# Fitting a nanobody to a helical face of a response regulator

This site asks a binder to cover nonpolar side chains on an exposed helix while accommodating the polar and charged groups around them. The target is a response regulator, or one domain of it, from the bacterial candidate phyla. Nothing here is measured: the structures are computed, and each effect on binding reflects a prediction model's assessment of the interface.

Target sequence: MSTILVVEDEQNLNEAYQMILKHHGHKVLAAYDGNEALDITNDVEPDLILLDLRMPQMGGVEFLKQYDLKKNHPNVKVVIFSNLDTQHEIDEAYRLGADKYMLKAWASPKELIQLVDTLLRQKK

Starting nanobody: EVQLVESGGGLVQPGRSLTLSCAASGFTISDYYTGWYRQAPGKQRELVAAIYIDTTKYADSVKGRFTISRDNAKNSIYLQMNSLRPEDTALYYCAAFDFSIQQFYWGQGTQVTVSS

Predicted starting complex, target first:
């Protein structure tokens, strides 16, 4: 059983993603912006973070800068699950330690779950 | 065309029960994350109960009092509301999440009013 943190500012979307991941056997935590994600991760280290880049207050790239995966959380997997980001934003997320990018518009629940499960089996 | 039609709302006294129904057309409800949301005057719409395949979730404020269920043969979901309280007064919406387009379908809502 793995713990996944869903970081998504739209409450209804976040709740739907939580239910899908829970149904497939994961423990799920939720954050609705980057600041809340930082607060939660001060207390709990998830196995995987599902991260939207475009959020009000603190976006996903700024969250990744402050969380500092490479220095402070090298075992945490990060999937960027977002829409219509520029190549620069995608490149920056990878530079900051993101493992995969999945475009929401082309994803199915099966594809998301397969990606998550594959990454969770991998040693980082 | 996708449609969600709620029914079963009304005016009831505290402590009584109601059952809400939501009939879906244009898609197979068992394949979707579906649920009930509510919106009280001046407040944001909030999740009440959801069902995905055989996993359910409830808002803390309704746990033990409300039950979501699904009837695949009727392509419908239901909300059994027991021990109703004045704070349950709201417009109740049926919703379904279409993952392929990242959008929710919403019904028009059914009003539940709990007052003595």
């Amino acid at each position: 059983m793995s713990t996944i943190l869903v970081v998504e500012d739209e409450q209804n979307l976040n709740e739907a993603y939580q239910m899908i991941l829970k149904h497939h056997g994961h423990k799920v935590l939720a954050a609705y912006d980057g600041n809340e994600a930082l607060d939660i991760t001060n207390d709990v280290e998830p196995d995987l973070i599902l991260l939207d880049l475009r959020m009000p207050q603190m976006g996903g790239v700024e969250f990744l800068k402050q969380y500092d995966l490479k220095k402070n959380h090298p075992n945490v997997k990060v999937v960027i699950f977002s829409n219509l980001d520029t190549q620069h934003e995608i490149d920056e997320a990878y530079r900051l330690g993101a493992d995969k990018y999945m475009l929401k518009a082309w994803a199915s629940p099966k594809e998301l779950i397969q990606l998550v499960d594959t990454l969770l089996r991998q040693k980082k | 065309e996708v449609q969600l039609v709620e029914s079963g709302g009304g005016l009831v006294q505290p402590g009584r029960s109601l059952t809400l129904s939501c009939a879906a057309s244009g898609f197979t409800i068992s394949d979707y994350y579906t649920g009930w949301y509510r919106q009280a005057p001046g407040k944001q719409r909030e999740l009440v109960a959801a069902i995905y395949i055989d996993t359910t979730k409830y808002a803390d404020s309704v746990k033990g009092r409300f039950t979501i269920s699904r009837d695949n043969a009727k392509n419908s979901i239901y909300l059994q509301m027991n021990s109703l309280r004045p704070e349950d007064t709201a417009l109740y919406y049926c919703a379904a999440f279409d993952f392929s387009i990242q959008q929710f379908y919403w019904g028009q809502g059914t009003q539940v009013t709990v007052s003595s």

Numbering is sequential along each chain, with no antibody scheme. The nanobody lies along the target helix from Asn12 to His23, and CDR3 also reaches the target segment from Lys104 to Pro109. Each mutant is made from, and compared with, the baseline, the best design so far.

## 1. Y33V, K57R, F104V

Predicted affinity falls sharply with Y33V, K57R and F104V. In the baseline, binder Tyr33 in CDR1 covers target Glu15, Ala16 and Met19, binder Lys57 in CDR2 hydrogen-bonds to target Gln18, and binder Phe104 in CDR3 meets target Asn12 and Leu13. The mutant cannot be placed reliably. Losing two rings is a plausible cause, but no mutation is isolated.

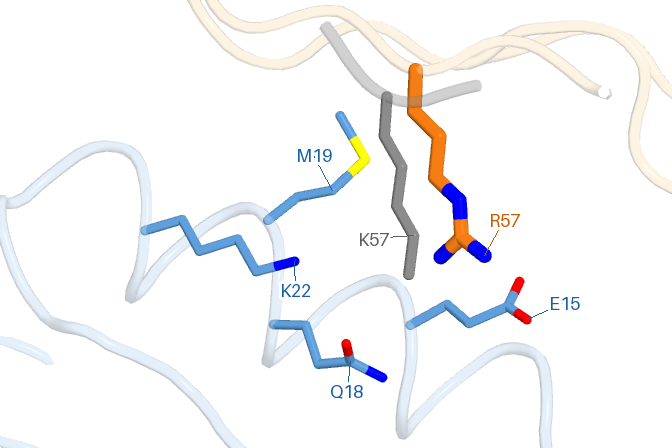
K57R beside target Glu15, Gln18, Met19 and Lys22, with the old side chain gray, the new orange and target residues blue. In every panel, a dashed line is a polar contact in that particular model; a bond that most other predictions lack is treated as absent in the text.

## 2. Y33L

Y33L alone is expected to hurt binding. Leucine keeps target Ala16 and Met19 but no longer reaches Glu15. Elsewhere, binder Thr55 loses target Met19 and binder Phe104 loses target Leu13, suggesting that the tyrosine helps seat the nanobody along the helix.

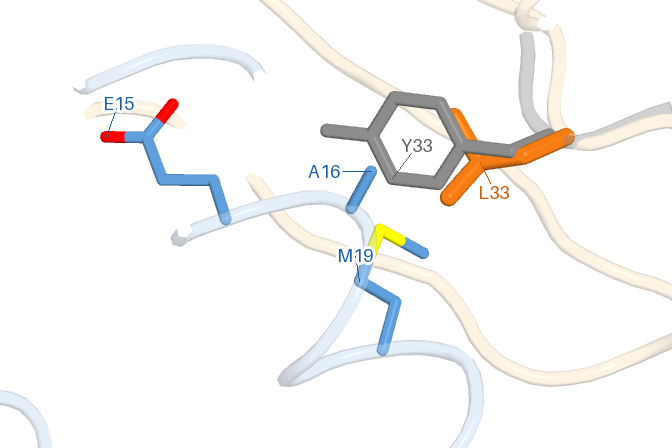
Y33L against target Glu15, Ala16 and Met19.

## 3. Y33F, I101V, Q102K

The mutant carrying Y33F, I101V and Q102K ranks far worse, and its placement is uncertain. In the baseline's CDR3, Ile101 has no consistent partner, whereas Gln102 hydrogen-bonds to target Tyr17 and rests on target Lys104. A lysine there might be repelled, though the missing hydroxyl at binder position 33 could also matter.

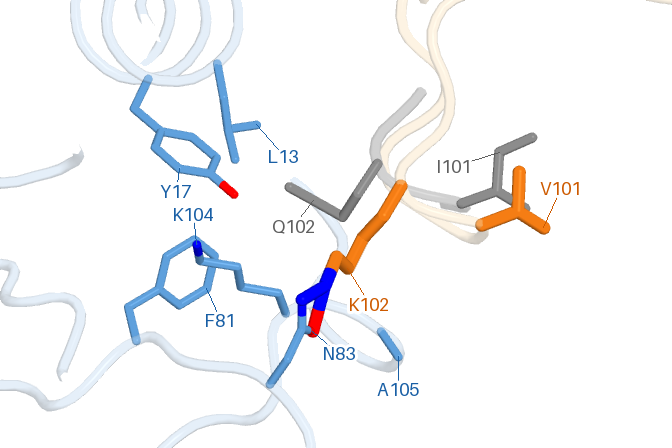
Q102K and I101V near target Tyr17, Asn83 and Lys104.

## 4. Y33I, F104H

Pairing Y33I with F104H decreases predicted affinity. No dependable complex emerges, so the new contacts are unknown. Branched isoleucine may cover the helix poorly, and histidine may be too polar for target Leu13.

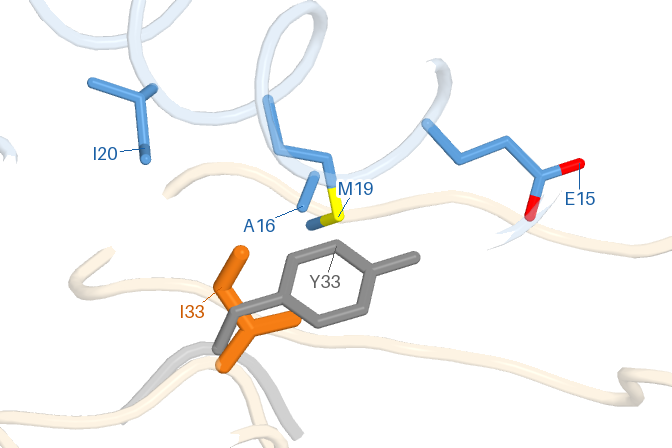
Y33I beside target Glu15, Ala16, Met19 and Ile20.

## 5. K57D

K57D increases predicted affinity and joins the baseline. Binder Lys57 sits close to target Lys22, two positive charges together. Aspartate forms a salt bridge with that lysine and still touches target Met19. The charge reversal apparently outweighs losing the hydrogen bond to target Gln18 and some CDR3 packing against target Tyr17 and Leu112.

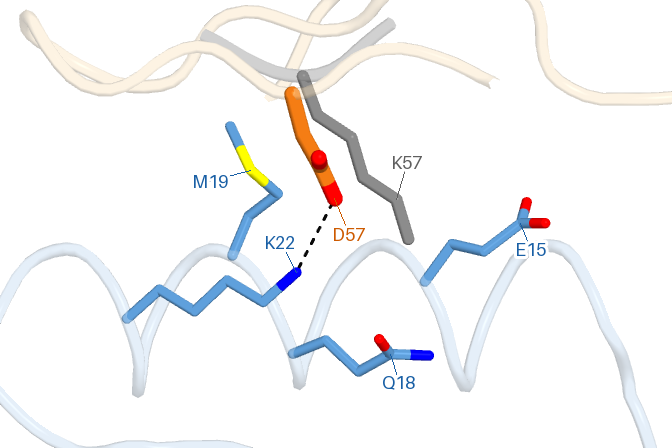
K57D among target Gln18, Met19 and Lys22.

## 6. I53L

I53L leaves predicted affinity about the same, and the baseline stands. Both isomers lean on target His23 from CDR2, so the branching seems to matter little.

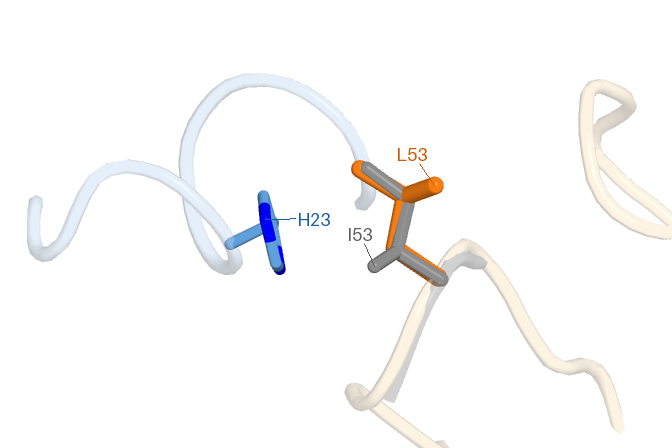
I53L next to target His23.

## 7. I53L, F99Y, Q102H

Together, I53L, F99Y and Q102H rank worse. Leucine keeps target His23. Histidine preserves the glutamine's hydrogen bonds to target Tyr17 and the Lys104 backbone, and adds target Leu13. At CDR3 position 99, however, the ring leaves target Tyr17 and Ile20 and lies against Ser108 and Pro109. That lost helix packing may contribute, but the combination hides which mutation is responsible.

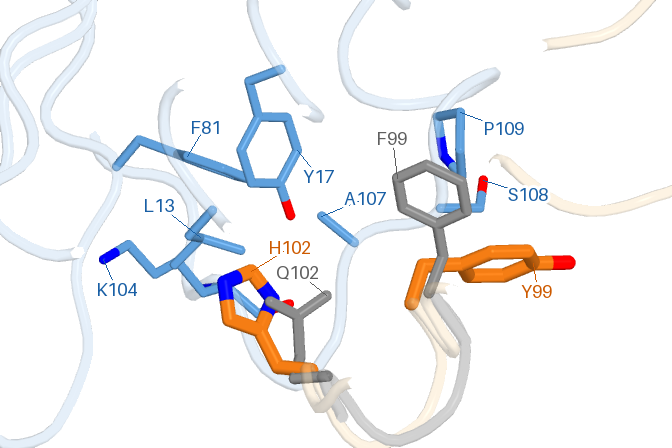
Q102H and F99Y near target Tyr17, Lys104, Ser108 and Pro109.

## 8. T55H

T55H is expected to hurt binding badly. In CDR2, Thr55 fits against target Met19 and His23 and hydrogen-bonds to the latter. The mutant has no trustworthy docking, probably because an imidazole is too bulky to replace that small hydroxyl-bearing side chain.

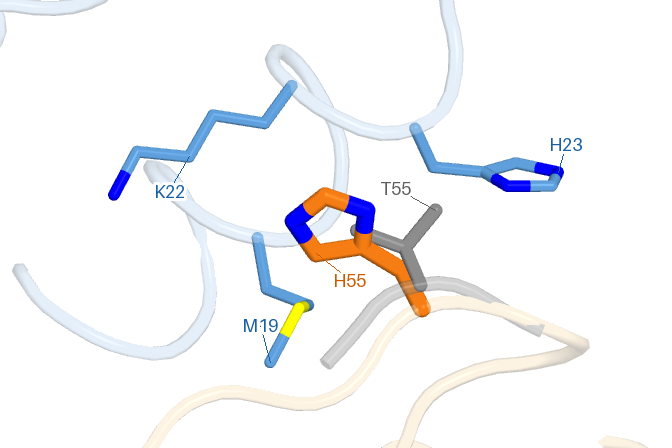
T55H beside target Met19, Lys22 and His23.

## 9. F99Y

By itself, F99Y ranks about level with the baseline and is not kept. The ring again trades target Tyr17 and Ile20 for Ser108 while retaining Pro109. This shift alone therefore seems insufficient to explain mutant 7.

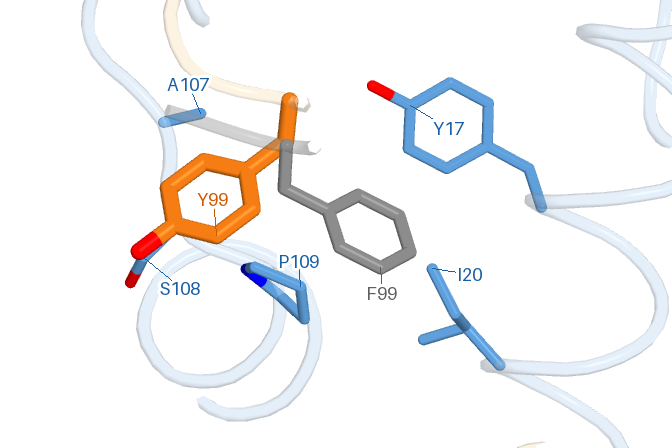
F99Y with target Tyr17, Ile20, Ser108 and Pro109.

## 10. Q102L, F104L

Predicted affinity decreases with Q102L and F104L. Binder Leu102 touches target Leu13 and Lys104 but cannot make the glutamine's hydrogen bonds. Binder Leu104 keeps target Asn12 and loses Leu13, while framework Trp106 parts from target Asn12. Either the lost polar bonds or the smaller side chain at 104 could account for the result.

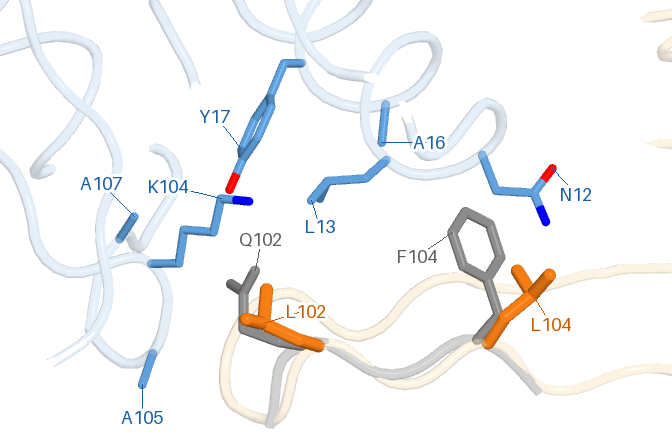
Q102L and F104L near target Asn12, Leu13, Tyr17 and Lys104.

## 11. Y33V, Y52V

Y33V with Y52V ranks far worse. In the baseline both tyrosines contact target Met19, and Tyr52 in CDR2 also covers target Ile20 and His23. The mutant finds no convincing position, presumably because valines are too short to span this surface.

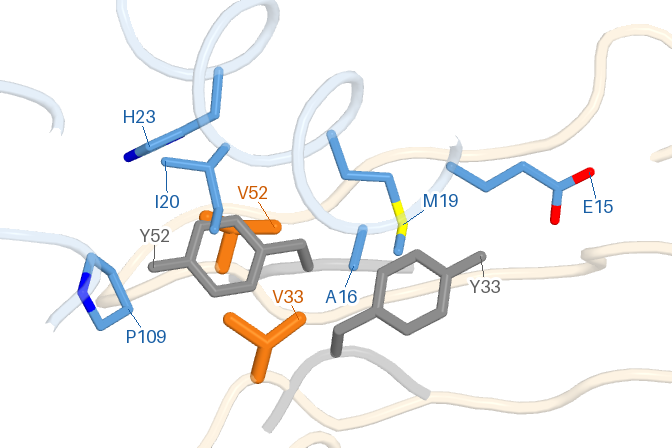
Y52V and Y33V along target Glu15, Ala16, Met19, Ile20 and His23.

## 12. D31G, T34L

D31G and T34L together are expected to help binding, and both are carried forward. Neither CDR1 position contacts the target consistently, before or after. Binder Ala50 gains contact with target Met19, hinting at a change in seating, but it also does so in mutant 7. The contacts do not explain this gain.

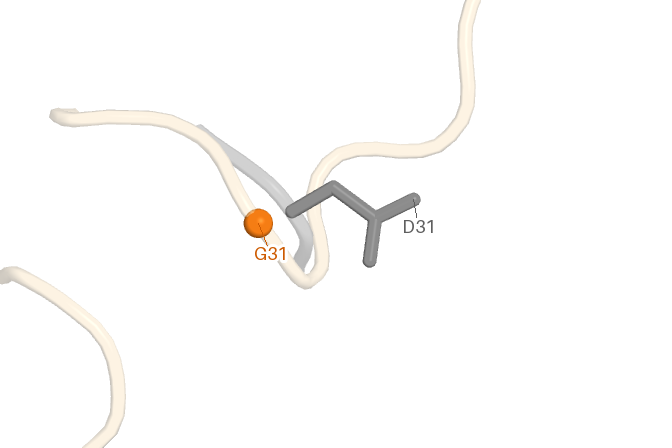
D31G, with no target residue close enough to draw.

## 13. I53L, F99Y

On the new baseline, I53L plus F99Y lowers predicted affinity. Leucine still meets target His23, while tyrosine leaves target Tyr17 and Ile20 to lie along Ala107, Ser108 and Pro109. Each mutation is neutral alone on the earlier baseline, so the cost may come from their pairing or from the altered CDR1.

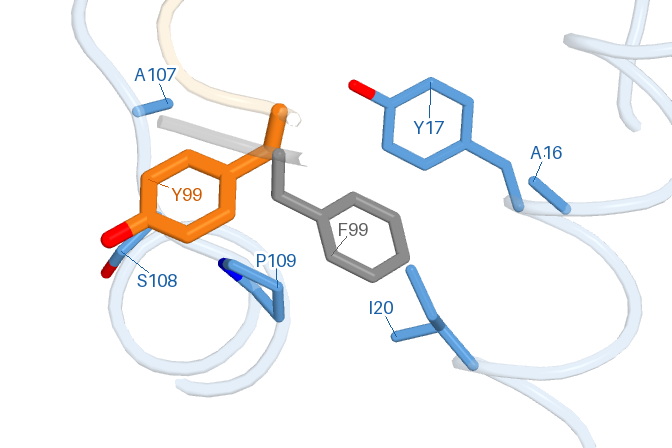
F99Y among target Tyr17, Ile20, Ala107, Ser108 and Pro109.

## 14. I51V, F97M

The I51V and F97M mutant ranks worse. Binder position 51 only grazes target Met19 either way. In CDR3, Phe97 covers target Leu13 and Ala16, whereas methionine reaches only Leu13, and binder Ala50 also loses target Met19. Removing the ring is the likelier cause, although it is not tested alone.

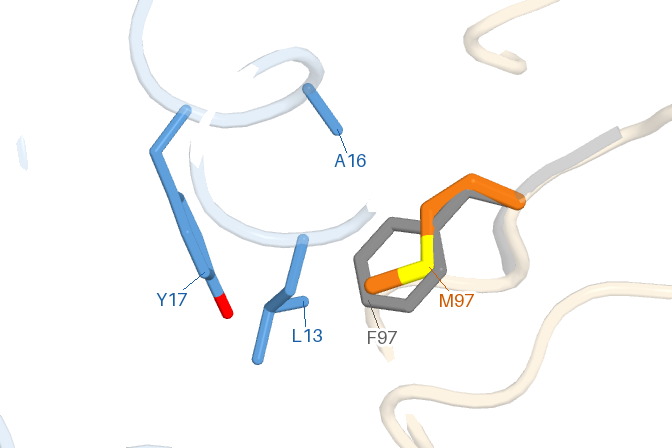
F97M against target Leu13, Ala16 and Tyr17.

## 15. I53L, S100D, Q102H

Predicted affinity hardly moves with I53L, S100D and Q102H, so none is retained. Leucine stays on target His23, and CDR3 position 100 merely brushes target Ala105 as serine or aspartate. Histidine keeps the hydrogen bond to target Tyr17, loses the one to the Lys104 backbone and picks up Leu13, perhaps an even exchange.

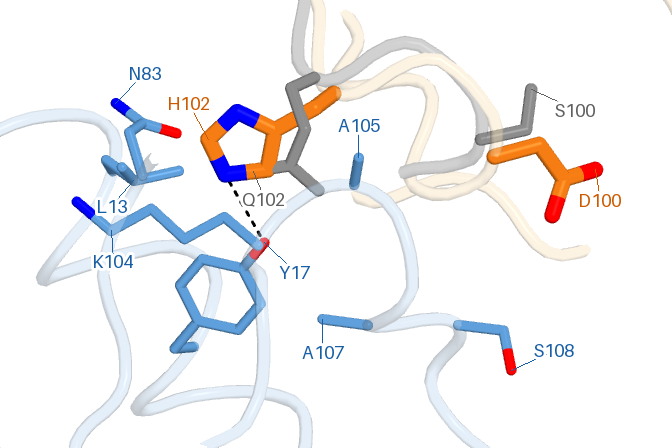
Q102H and S100D near target Leu13, Tyr17, Lys104 and Ala105.

## 16. A50L, D54Y, T55L

A large decrease in predicted affinity follows A50L, D54Y and T55L. In the baseline's CDR2, Ala50 touches target Met19, and Asp54 and Thr55 both hydrogen-bond to target His23. The mutant's binding mode is unresolved, but larger side chains would probably crowd the helix and disrupt those bonds.

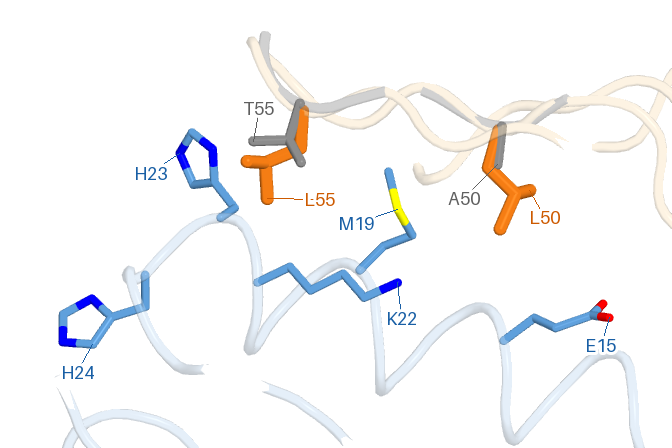
T55L and A50L laid onto the earlier design's pose, near target Met19, Lys22 and His23.

## 17. I53L, F99Y, S100D

Combining I53L, F99Y and S100D increases predicted affinity, and all three enter the baseline. This time binder Tyr99 keeps the phenylalanine's contacts with target Tyr17, Ile20 and Pro109, adds Ala16 and hydrogen-bonds to its backbone. Binder Leu53 remains on target His23, and binder Asp100 only skims target Ala105, Ser108 and Pro109. S100D is the sole difference from mutant 13, so it helps in this setting, possibly by steering the tyrosine toward the helix. Mutant 15, which has the aspartate without the tyrosine, shows no gain.

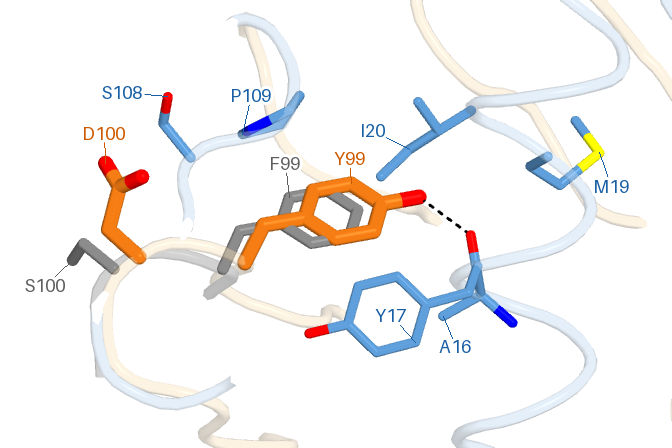
F99Y and S100D with target Ala16, Tyr17, Ile20, Ser108 and Pro109.

## The resulting design and what the target wants

Mutant 17 is the best overall. It carries D31G, T34L, I53L, K57D, F99Y and S100D, ranks far better than the start and has a confidently predicted interface.

Final nanobody: EVQLVESGGGLVQPGRSLTLSCAASGFTISGYYLGWYRQAPGKQRELVAAIYLDTTDYADSVKGRFTISRDNAKNSIYLQMNSLRPEDTALYYCAAFDYDIQQFYWGQGTQVTVSS

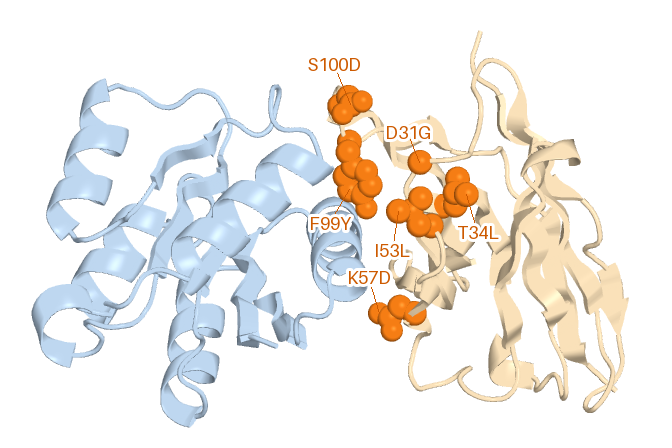
The final complex, target pale blue and binder pale orange, with side chains that differ from the start as orange spheres.

The predictions favor aromatic cover along the target helix from Asn12 to His23, supplied by binder Tyr33, Tyr52, Phe97, Tyr99 and Phe104. The evidence is most direct for Tyr33, and Tyr99 is favored only in company with Leu53 and Asp100.

Around those rings, they favor matched polar groups: aspartate at binder position 57 opposite target Lys22, compact hydrogen-bonding residues at binder 54 and 55 for target His23, and a hydrogen-bonding side chain at binder 102 for target Tyr17. Binder position 53 accepts isoleucine or leucine, and Gly31 with Leu34 appears to help indirectly. The modelled results argue against swapping the rings for aliphatic side chains, placing positive charge beside target Lys22, or adding bulk at binder position 55.